# Side chain by side chain: a minibinder for a Chloroflexus glyoxalase-family protein

The target is a glyoxalase/bleomycin resistance protein/dioxygenase from Chloroflexus: MDEHPYAAAITFIPVTDLQASARCYADALGLPLVLDQGGIHIYRVARGGYLGLCQRTEPAIADDRLILTIVSSEVDAIYERLVAAGIATDGPPRENPRYRIYHFFARDPDGYRLEVQRFLHPFDEG

The starting design is a 64-residue minibinder: QKEKIVYVDLPMEPDKKASDWDLIKAGLALLFATGDEEAIVKQVGMEPNDDGTVTVAYKVTTSN

Predicted starting complex, target first:
Amino acid sequence: MDEHPYAAAITFIPVTDLQASARCYADALGLPLVLDQGGIHIYRVARGGYLGLCQRTEPAIADDRLILTIVSSEVDAIYERLVAAGIATDGPPRENPRYRIYHFFARDPDGYRLEVQRFLHPFDEG
Amino acid sequence: QKEKIVYVDLPMEPDKKASDWDLIKAGLALLFATGDEEAIVKQVGMEPNDDGTVTVAYKVTTSN
Repeated sequence: MDEHPYAAAITFIPVTDLQASARCYADALGLPLVLDQGGIHIYRVARGGYLGLCQRTEPAIADDRLILTIVSSEVDAIYERLVAAGIATDGPPRENPRYRIYHFFARDPDGYRLEVQRFLHPFDEG
Repeated sequence: QKEKIVYVDLPMEPDKKASDWDLIKAGLALLFATGDEEAIVKQVGMEPNDDGTVTVAYKVTTSN
């Protein structure tokens, strides 16, 4: 029996325009929309991990202390889809040898920082 | 893929709708009750009642 008592984690962030957000999260990132109830959309990011977008009438102000990191083997393809969707990025994916990752950053339509990354090596015991 | 419509009665707000948080909580309860990581829940209807509630219809889609 799994002794882990938590079934899921959901992060809610305010957004200005759910349709603009969908171009990033649904269309470019390919995340399935698992709950649609008018002013709130919830996307499944990974097994047990969800991102809720709450539409607000006031502009969302992104906080650079928050990074939404998505781990995927498809870093290059996701980069190209984000660029094609007009999502701002900090340039093409690149290695960061300090953290042993291959990644890039993007800003969603409200300015939230997204990181798409993969690990360069399997877990290293040394 | 299977679909069903589930109806939930929620408190009516002055605009004759359920509040956003009541809608979210009902939708999440339905989503997690499926036990299916591929499930999707979508609000597809809302009808105010004469008793101070609204009936909300959710389409629940599950994997085979």

The site is mostly strands and their neighbouring loops. The binder's first helix lays Ile24, Leu28, Leu31 and Phe32 across a largely hydrophobic patch that includes target Ile10, Val34, Leu35, Ile40, Ile42 and Tyr50. Its second strand pairs with the backbone of target Val34 and Asp36, and the acidic loop in between faces target Arg44 and Arg47.

Every structure and every effect on binding here is a computational prediction, not a measurement. Mutations are always in the binder, and each variant is compared with the parent, the best design so far.

## Leu23 to Ser and Lys42 to Arg

Problem: Would Leu23 to Ser with Lys42 to Arg make the binder better?

Solution: Probably not; it looks worse, and the parent stays. In the parent, helix residue Leu23 rests on target Gln37, and strand residue Lys42 on target Asp36. The variant cannot be placed reliably. Serine may be too short to cover the glutamine, but the pair leaves the blame unassigned.

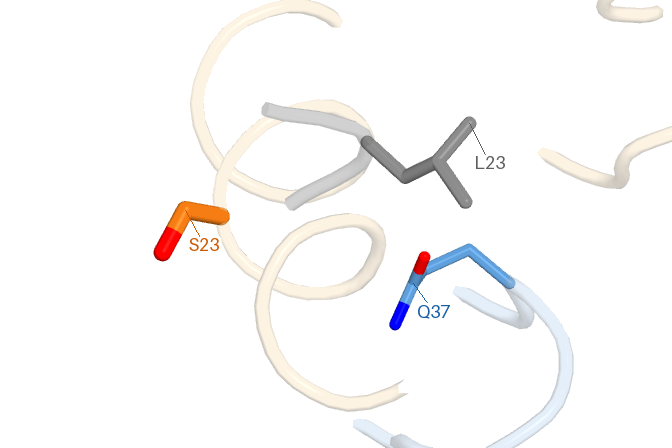
Leu23 to Ser, laid onto the parent's pose near target Gln37, with the old side chain gray, the new one orange and the target blue. Each close-up shows one of several predicted models, with close polar atoms joined by dashes; the description keeps to bonds found in a majority of the models.

## Glu37 to Gln and Gln43 to Tyr

Problem: Is complex formation favoured or disfavoured by Glu37 to Gln with Gln43 to Tyr?

Solution: Neither; it is predicted to be about the same. The neutral amide in the loop gives up the salt bridge to target Arg47 and only grazes that residue and Arg44. Tyr43 keeps the strand's hydrogen bond to target Asp36, plausibly because that bond uses only backbone atoms. Neither mutation is kept.

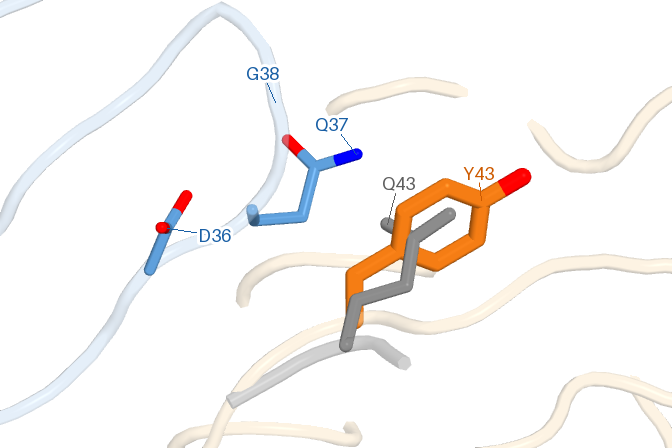
Gln43 to Tyr, with target Asp36, Gln37 and Gly38.

## Ile40 to Trp and Lys42 to Arg

Problem: How does Ile40 to Trp with Lys42 to Arg change binding?

Solution: It leaves predicted binding as is, so the parent stays. Both strand positions keep their partners, with Trp40 against target Val34 and Arg42 against target Asp36. Since arginine is tolerated here, Ser23 becomes the likelier cause of the first variant's decline.

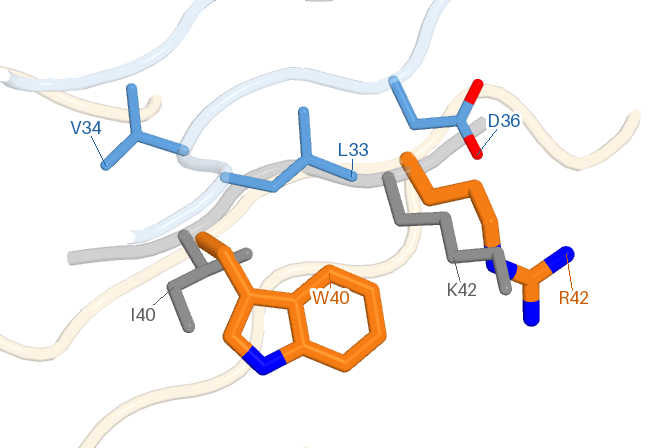
Ile40 to Trp and Lys42 to Arg, with target Leu33, Val34 and Asp36.

## Gly27 to Trp and Glu38 to Leu

Problem: Does Gly27 to Trp with Glu38 to Leu reduce binding?

Solution: Yes, it reduces predicted binding, and the pair is dropped. In the parent, Gly27 in the helix just brushes target Leu35, while Glu38 in the loop forms a salt bridge with target Arg44. The variant has no dependable pose. Crowding by the indole ring, loss of the charge or both could be responsible.

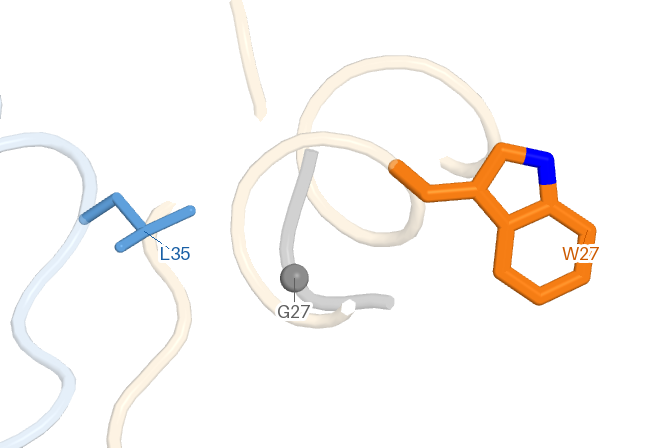
Gly27 to Trp, laid onto the parent's pose beside target Leu35.

## Phe32 to Arg and Lys42 to Thr

Problem: Is Phe32 to Arg with Lys42 to Thr likely to harm binding?

Solution: No, it is predicted to be neutral, and the parent stays. Phe32 in the helix lies against target Ala8 and Tyr50, whereas arginine finds no lasting partner. Thr42 still touches target Asp36. New contacts from binder Asp20 to target Ile40 and from binder Ile24 to target Phe12 may offset the losses.

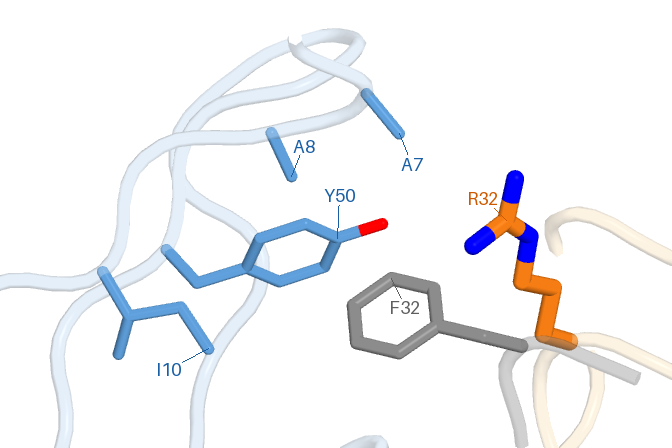
Phe32 to Arg, with target Ala7, Ala8, Ile10 and Tyr50.

## Glu13 to Gln

Problem: Would the Glu13 to Gln variant bind better or worse than the parent?

Solution: Neither; it is predicted to bind about the same and is not kept. This loop position makes no sustained contact with the target as either acid or amide, so its charge probably matters little.

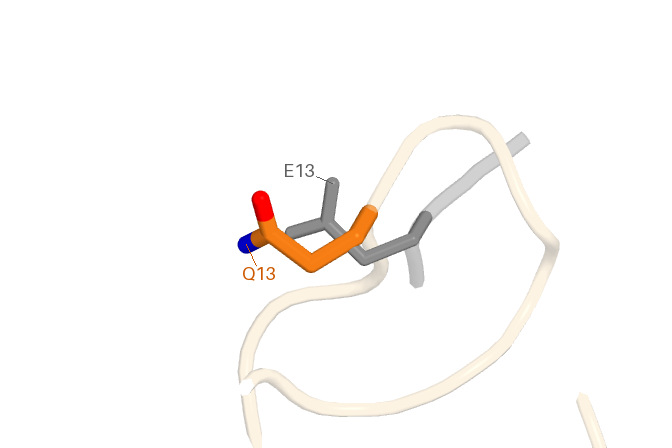
Glu13 to Gln, with no target residue close enough to draw.

## Phe32 to Leu

Problem: Would Phe32 to Leu make the binder better?

Solution: Probably not; it looks worse, so Phe32 stays. Leucine replaces the flat ring that meets target Ala8 and Tyr50, and no reliable pose emerges. It is tempting to call the ring essential, but arginine is tolerated here alongside Thr42. The contacts do not explain the difference.

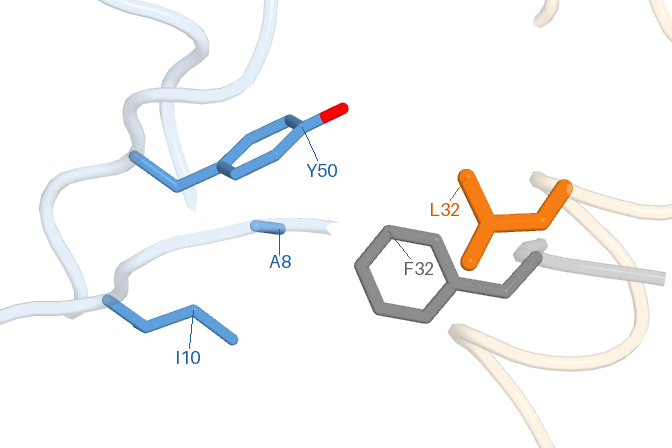
Phe32 to Leu, with target Ala8, Ile10 and Tyr50.

## Ile24 to Phe and Lys42 to Asn

Problem: Is complex formation favoured or disfavoured by Ile24 to Phe with Lys42 to Asn?

Solution: Disfavoured, by prediction, and the parent stays. Ile24 sits against target Gln37 and Ile40, where a rigid ring may fit poorly. Asparagine also removes a positive charge beside target Asp36. With the variant's placement uncertain, either explanation remains open.

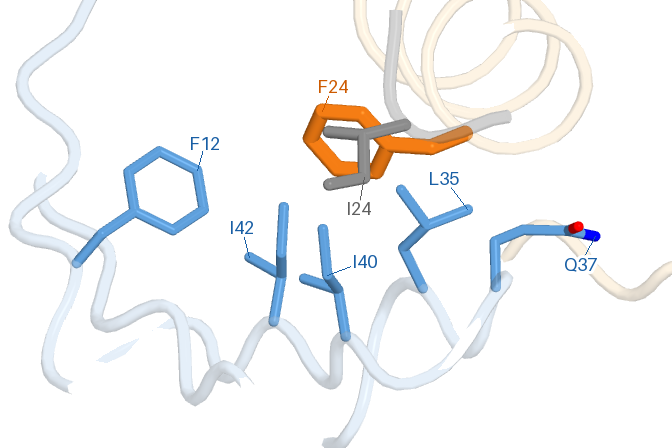
Ile24 to Phe, with target Phe12, Leu35, Gln37, Ile40 and Ile42.

## Ile24 to Ala

Problem: How does Ile24 to Ala change binding?

Solution: It boosts predicted binding by a large margin, and this variant becomes the parent. Alanine still touches target Ile40 but lets go of target Gln37. Meanwhile, binder Asp20 settles against target Gly39 and Ile40, and binder Lys42 forms a salt bridge with target Asp36. Gains in both helix and strand suggest that isoleucine's shape keeps the binder from seating well.

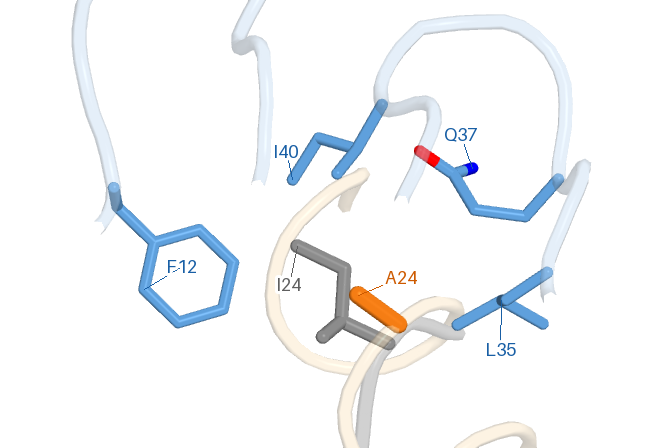
Ile24 to Ala, with target Phe12, Leu35, Gln37 and Ile40.

## Asp20 to Glu and Glu47 to Lys

Problem: Does Asp20 to Glu with Glu47 to Lys reduce binding?

Solution: Yes, predicted binding falls, and neither is kept. The longer acid at helix position 20 retains target Gly39 but loses target Ile40. Strand position 47 has no stable target contact before or after. The lost packing is a plausible cause, although the charge reversal could act indirectly.

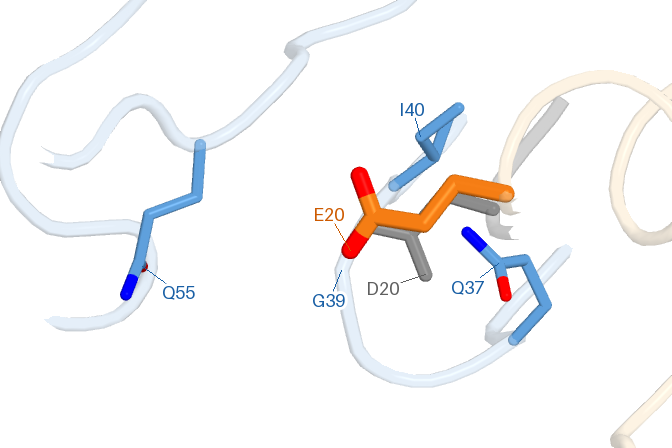
Asp20 to Glu, with target Gln37, Gly39, Ile40 and Gln55.

## Lys42 to His

Problem: Is Lys42 to His likely to harm binding?

Solution: Yes, it is predicted to be harmful, so Lys42 stays. Histidine still touches target Asp36, but the salt bridge disappears. Shorter and mostly uncharged at neutral pH, it is probably a poorer partner for the carboxylate. A new hydrogen bond from binder Asp20 to target Gln37 does not make up the difference.

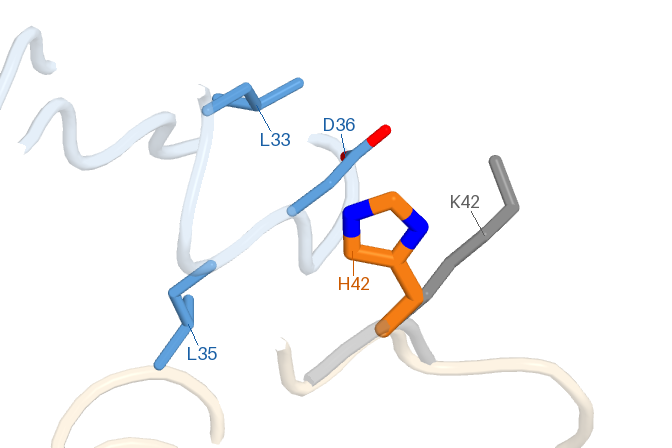
Lys42 to His, with target Leu33, Leu35 and Asp36.

## Trp21 to Ser and Glu37 to Leu

Problem: Would the variant with Trp21 to Ser and Glu37 to Leu bind better or worse than the parent?

Solution: Far worse, by prediction, and it is dropped. In the parent, Trp21 in the helix leans on target Phe12, and Glu37 pairs with target Arg47. Serine offers little packing surface and leucine no charge. The variant has no trustworthy pose, perhaps because separate anchors are weakened together.

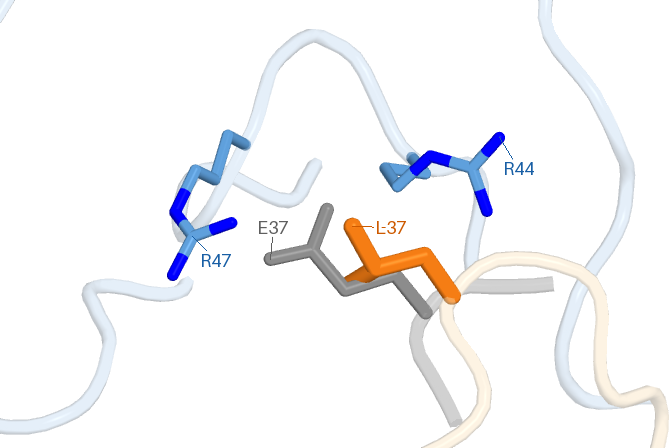
Glu37 to Leu, with target Arg44 and Arg47.

## Ala24 to Val

Problem: Would Ala24 to Val make the binder better?

Solution: Probably not; it looks unchanged, and the parent keeps alanine. Valine reaches target Phe12 and Gln37 as well as Ile40. In exchange, binder Asp20 loses its packing on target Gly39 and Ile40, and the salt bridge from Lys42 to target Asp36 becomes a simple contact. The gains and losses appear to cancel.

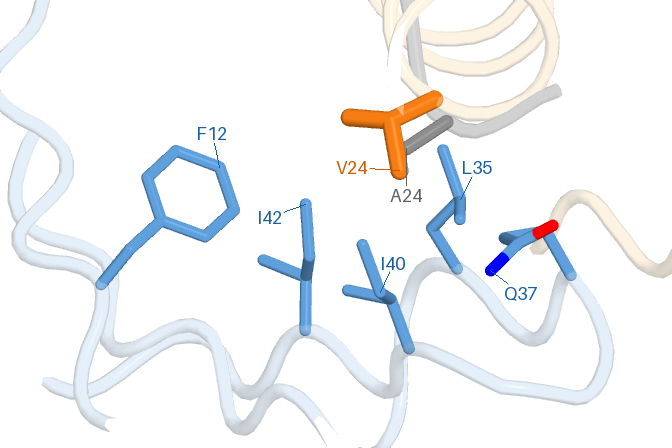
Ala24 to Val, with target Phe12, Leu35, Gln37, Ile40 and Ile42.

## Ala24 to Val and Ile40 to Ser

Problem: Is complex formation favoured or disfavoured by Ala24 to Val with Ile40 to Ser?

Solution: Favoured, by prediction, and both mutations enter the parent. Val24 makes the same contacts as it does alone, and Ser40 still touches target Val34, but this time Lys42 keeps its salt bridge to target Asp36. Because valine alone is neutral, serine earns the credit in this background. A smaller side chain may let the strand settle more comfortably.

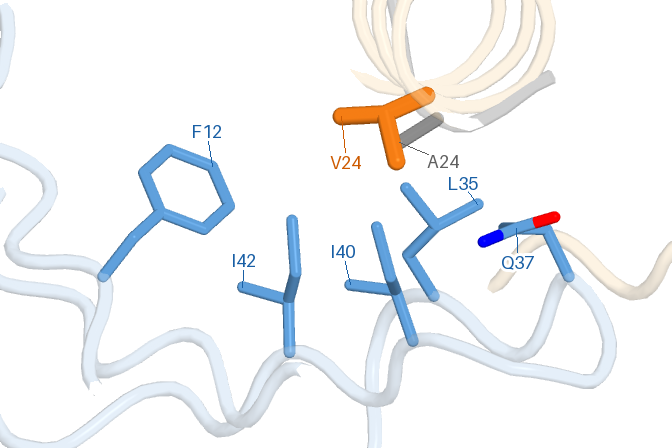
Ala24 to Val in the double variant, with target Phe12, Leu35, Gln37, Ile40 and Ile42.

## Gly27 to Met and Glu37 to Ile

Problem: How does Gly27 to Met with Glu37 to Ile change binding?

Solution: It severely erodes predicted binding, so the parent stays. Met27 reaches target Leu35, Asp36 and Gln37, while binder Gln43 loses its backbone bond to that aspartate. Ile37 keeps the backbone hydrogen bond to target Arg44 but cannot form the salt bridge with Arg47. Methionine may be wedging the paired strands apart, though the lost charge could matter too.

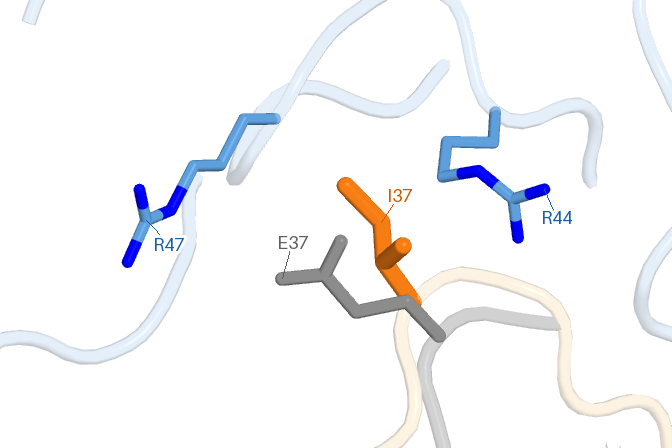
Glu37 to Ile, with target Arg44 and Arg47.

## Asp20 to Leu and Leu28 to Phe

Problem: Does Asp20 to Leu with Leu28 to Phe reduce binding?

Solution: Yes, predicted binding drops sharply, and neither is kept. In this parent Asp20 only skims target Gln37 and Ile40, whereas Leu28 nestles among target Ile10, Leu35 and Ile42. The variant cannot be positioned with confidence. A ring crowding that hydrophobic cluster is plausible, but it is not tested alone.

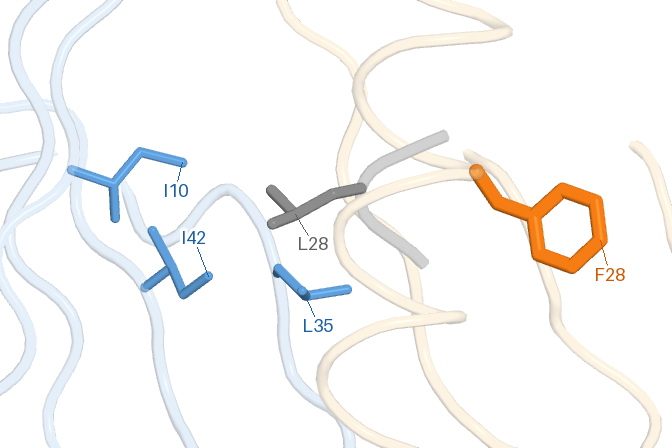
Leu28 to Phe, laid onto the parent's pose among target Ile10, Leu35 and Ile42.

## Asp20 to Phe and Leu28 to Tyr

Problem: Is Asp20 to Phe with Leu28 to Tyr likely to harm binding?

Solution: Yes, it is predicted to be very harmful, and the parent stays. Again no reliable pose emerges. Tyrosine would bring both bulk and a polar hydroxyl into Leu28's greasy surroundings. However, both aromatic variants at 28 also replace Asp20 with a hydrophobic residue, so the two effects cannot be separated.

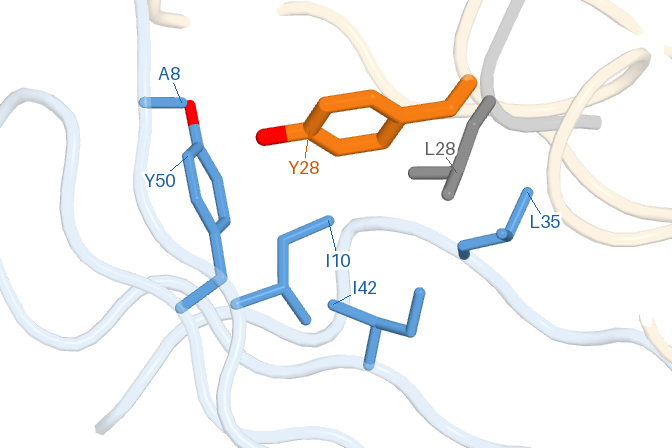
Leu28 to Tyr, with target Ala8, Ile10, Leu35, Ile42 and Tyr50.

## Trp21 to Phe and Glu37 to Thr

Problem: Would the variant with Trp21 to Phe and Glu37 to Thr bind better or worse than the parent?

Solution: Worse, by prediction, and it is set aside. The smaller ring at 21 no longer holds target Phe12. Thr37 preserves the backbone bond to target Arg44 but loses Arg47. Binder Glu38 gains a salt bridge to target Arg44, and Asp20 a hydrogen bond to target Gln37, apparently too little to compensate.

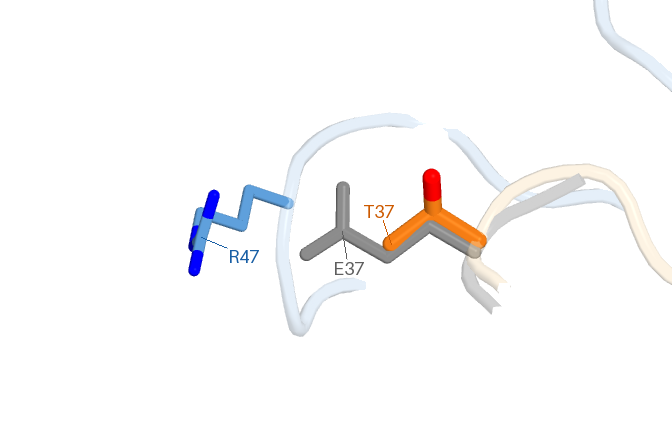
Glu37 to Thr, with target Arg47.

## Leu23 to Arg and Val24 to Met

Problem: Would Leu23 to Arg with Val24 to Met make the binder better?

Solution: Probably, yes; predicted binding improves and both are kept. Where leucine only rests on target Gln37, Arg23 also hydrogen-bonds to its side chain and backbone. Met24 leaves that glutamine, keeps target Phe12 and Ile40, and reaches target Ile42. Binder Asp20 gains a backbone hydrogen bond to target Gln37 and Trp21 meets target Ile40, while Leu28 releases target Leu35 and Ile42. The pair seems to divide the work between polar and hydrophobic partners, though neither mutation can be credited alone.

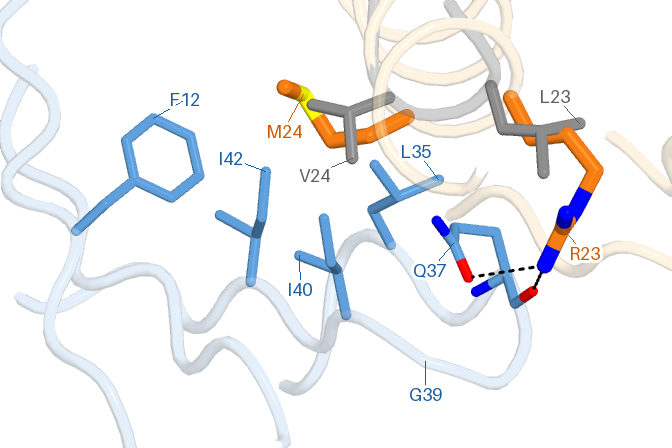
Val24 to Met and Leu23 to Arg, with target Phe12, Leu35, Gln37, Gly39, Ile40 and Ile42.

## What this target wants

This last variant is the best overall and is predicted to bind far better than the start. Its net changes are Leu23 to Arg, Ile24 to Met and Ile40 to Ser.

Its sequence is: QKEKIVYVDLPMEPDKKASDWDRMKAGLALLFATGDEEASVKQVGMEPNDDGTVTVAYKVTTSN

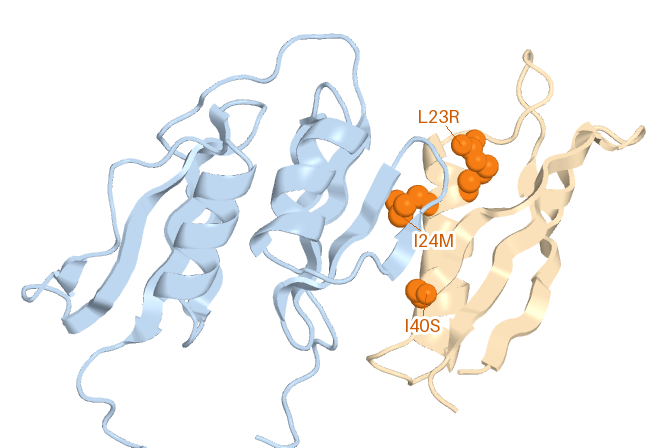
The final complex, with the target pale blue, the binder pale orange and the side chains that differ from the start as orange spheres.

The predictions favour a helix that covers the target's hydrophobic patch, with binder Trp21 and Met24 on target Phe12 and Ile40, Leu28 on target Ile10, Leu31 on target Val34, and Phe32 on target Ala8 and Tyr50. At binder position 24, shape seems to matter more than size: alanine, valine and flexible methionine all appear in designs that outrank the isoleucine start. Beside the patch, Arg23 offers hydrogen bonds to target Gln37.

They also favour a binder strand whose Val41 and Gln43 pair with the backbone at target Val34 and Asp36, supported by a small serine at 40 and a positive lysine at 42. In the loop, Glu37 complements target Arg47, although glutamine is tolerated alongside Tyr43.

The clearest things to avoid are isoleucine at 24, leucine at 32 and histidine at 42, each isolated by a single mutation. More tentatively, because they come from paired mutations, the predictions disfavour bulk at 27, aromatic rings at 24 or 28, smaller side chains at 21 or 23, replacement of Asp20, and leucine, isoleucine or threonine at 37.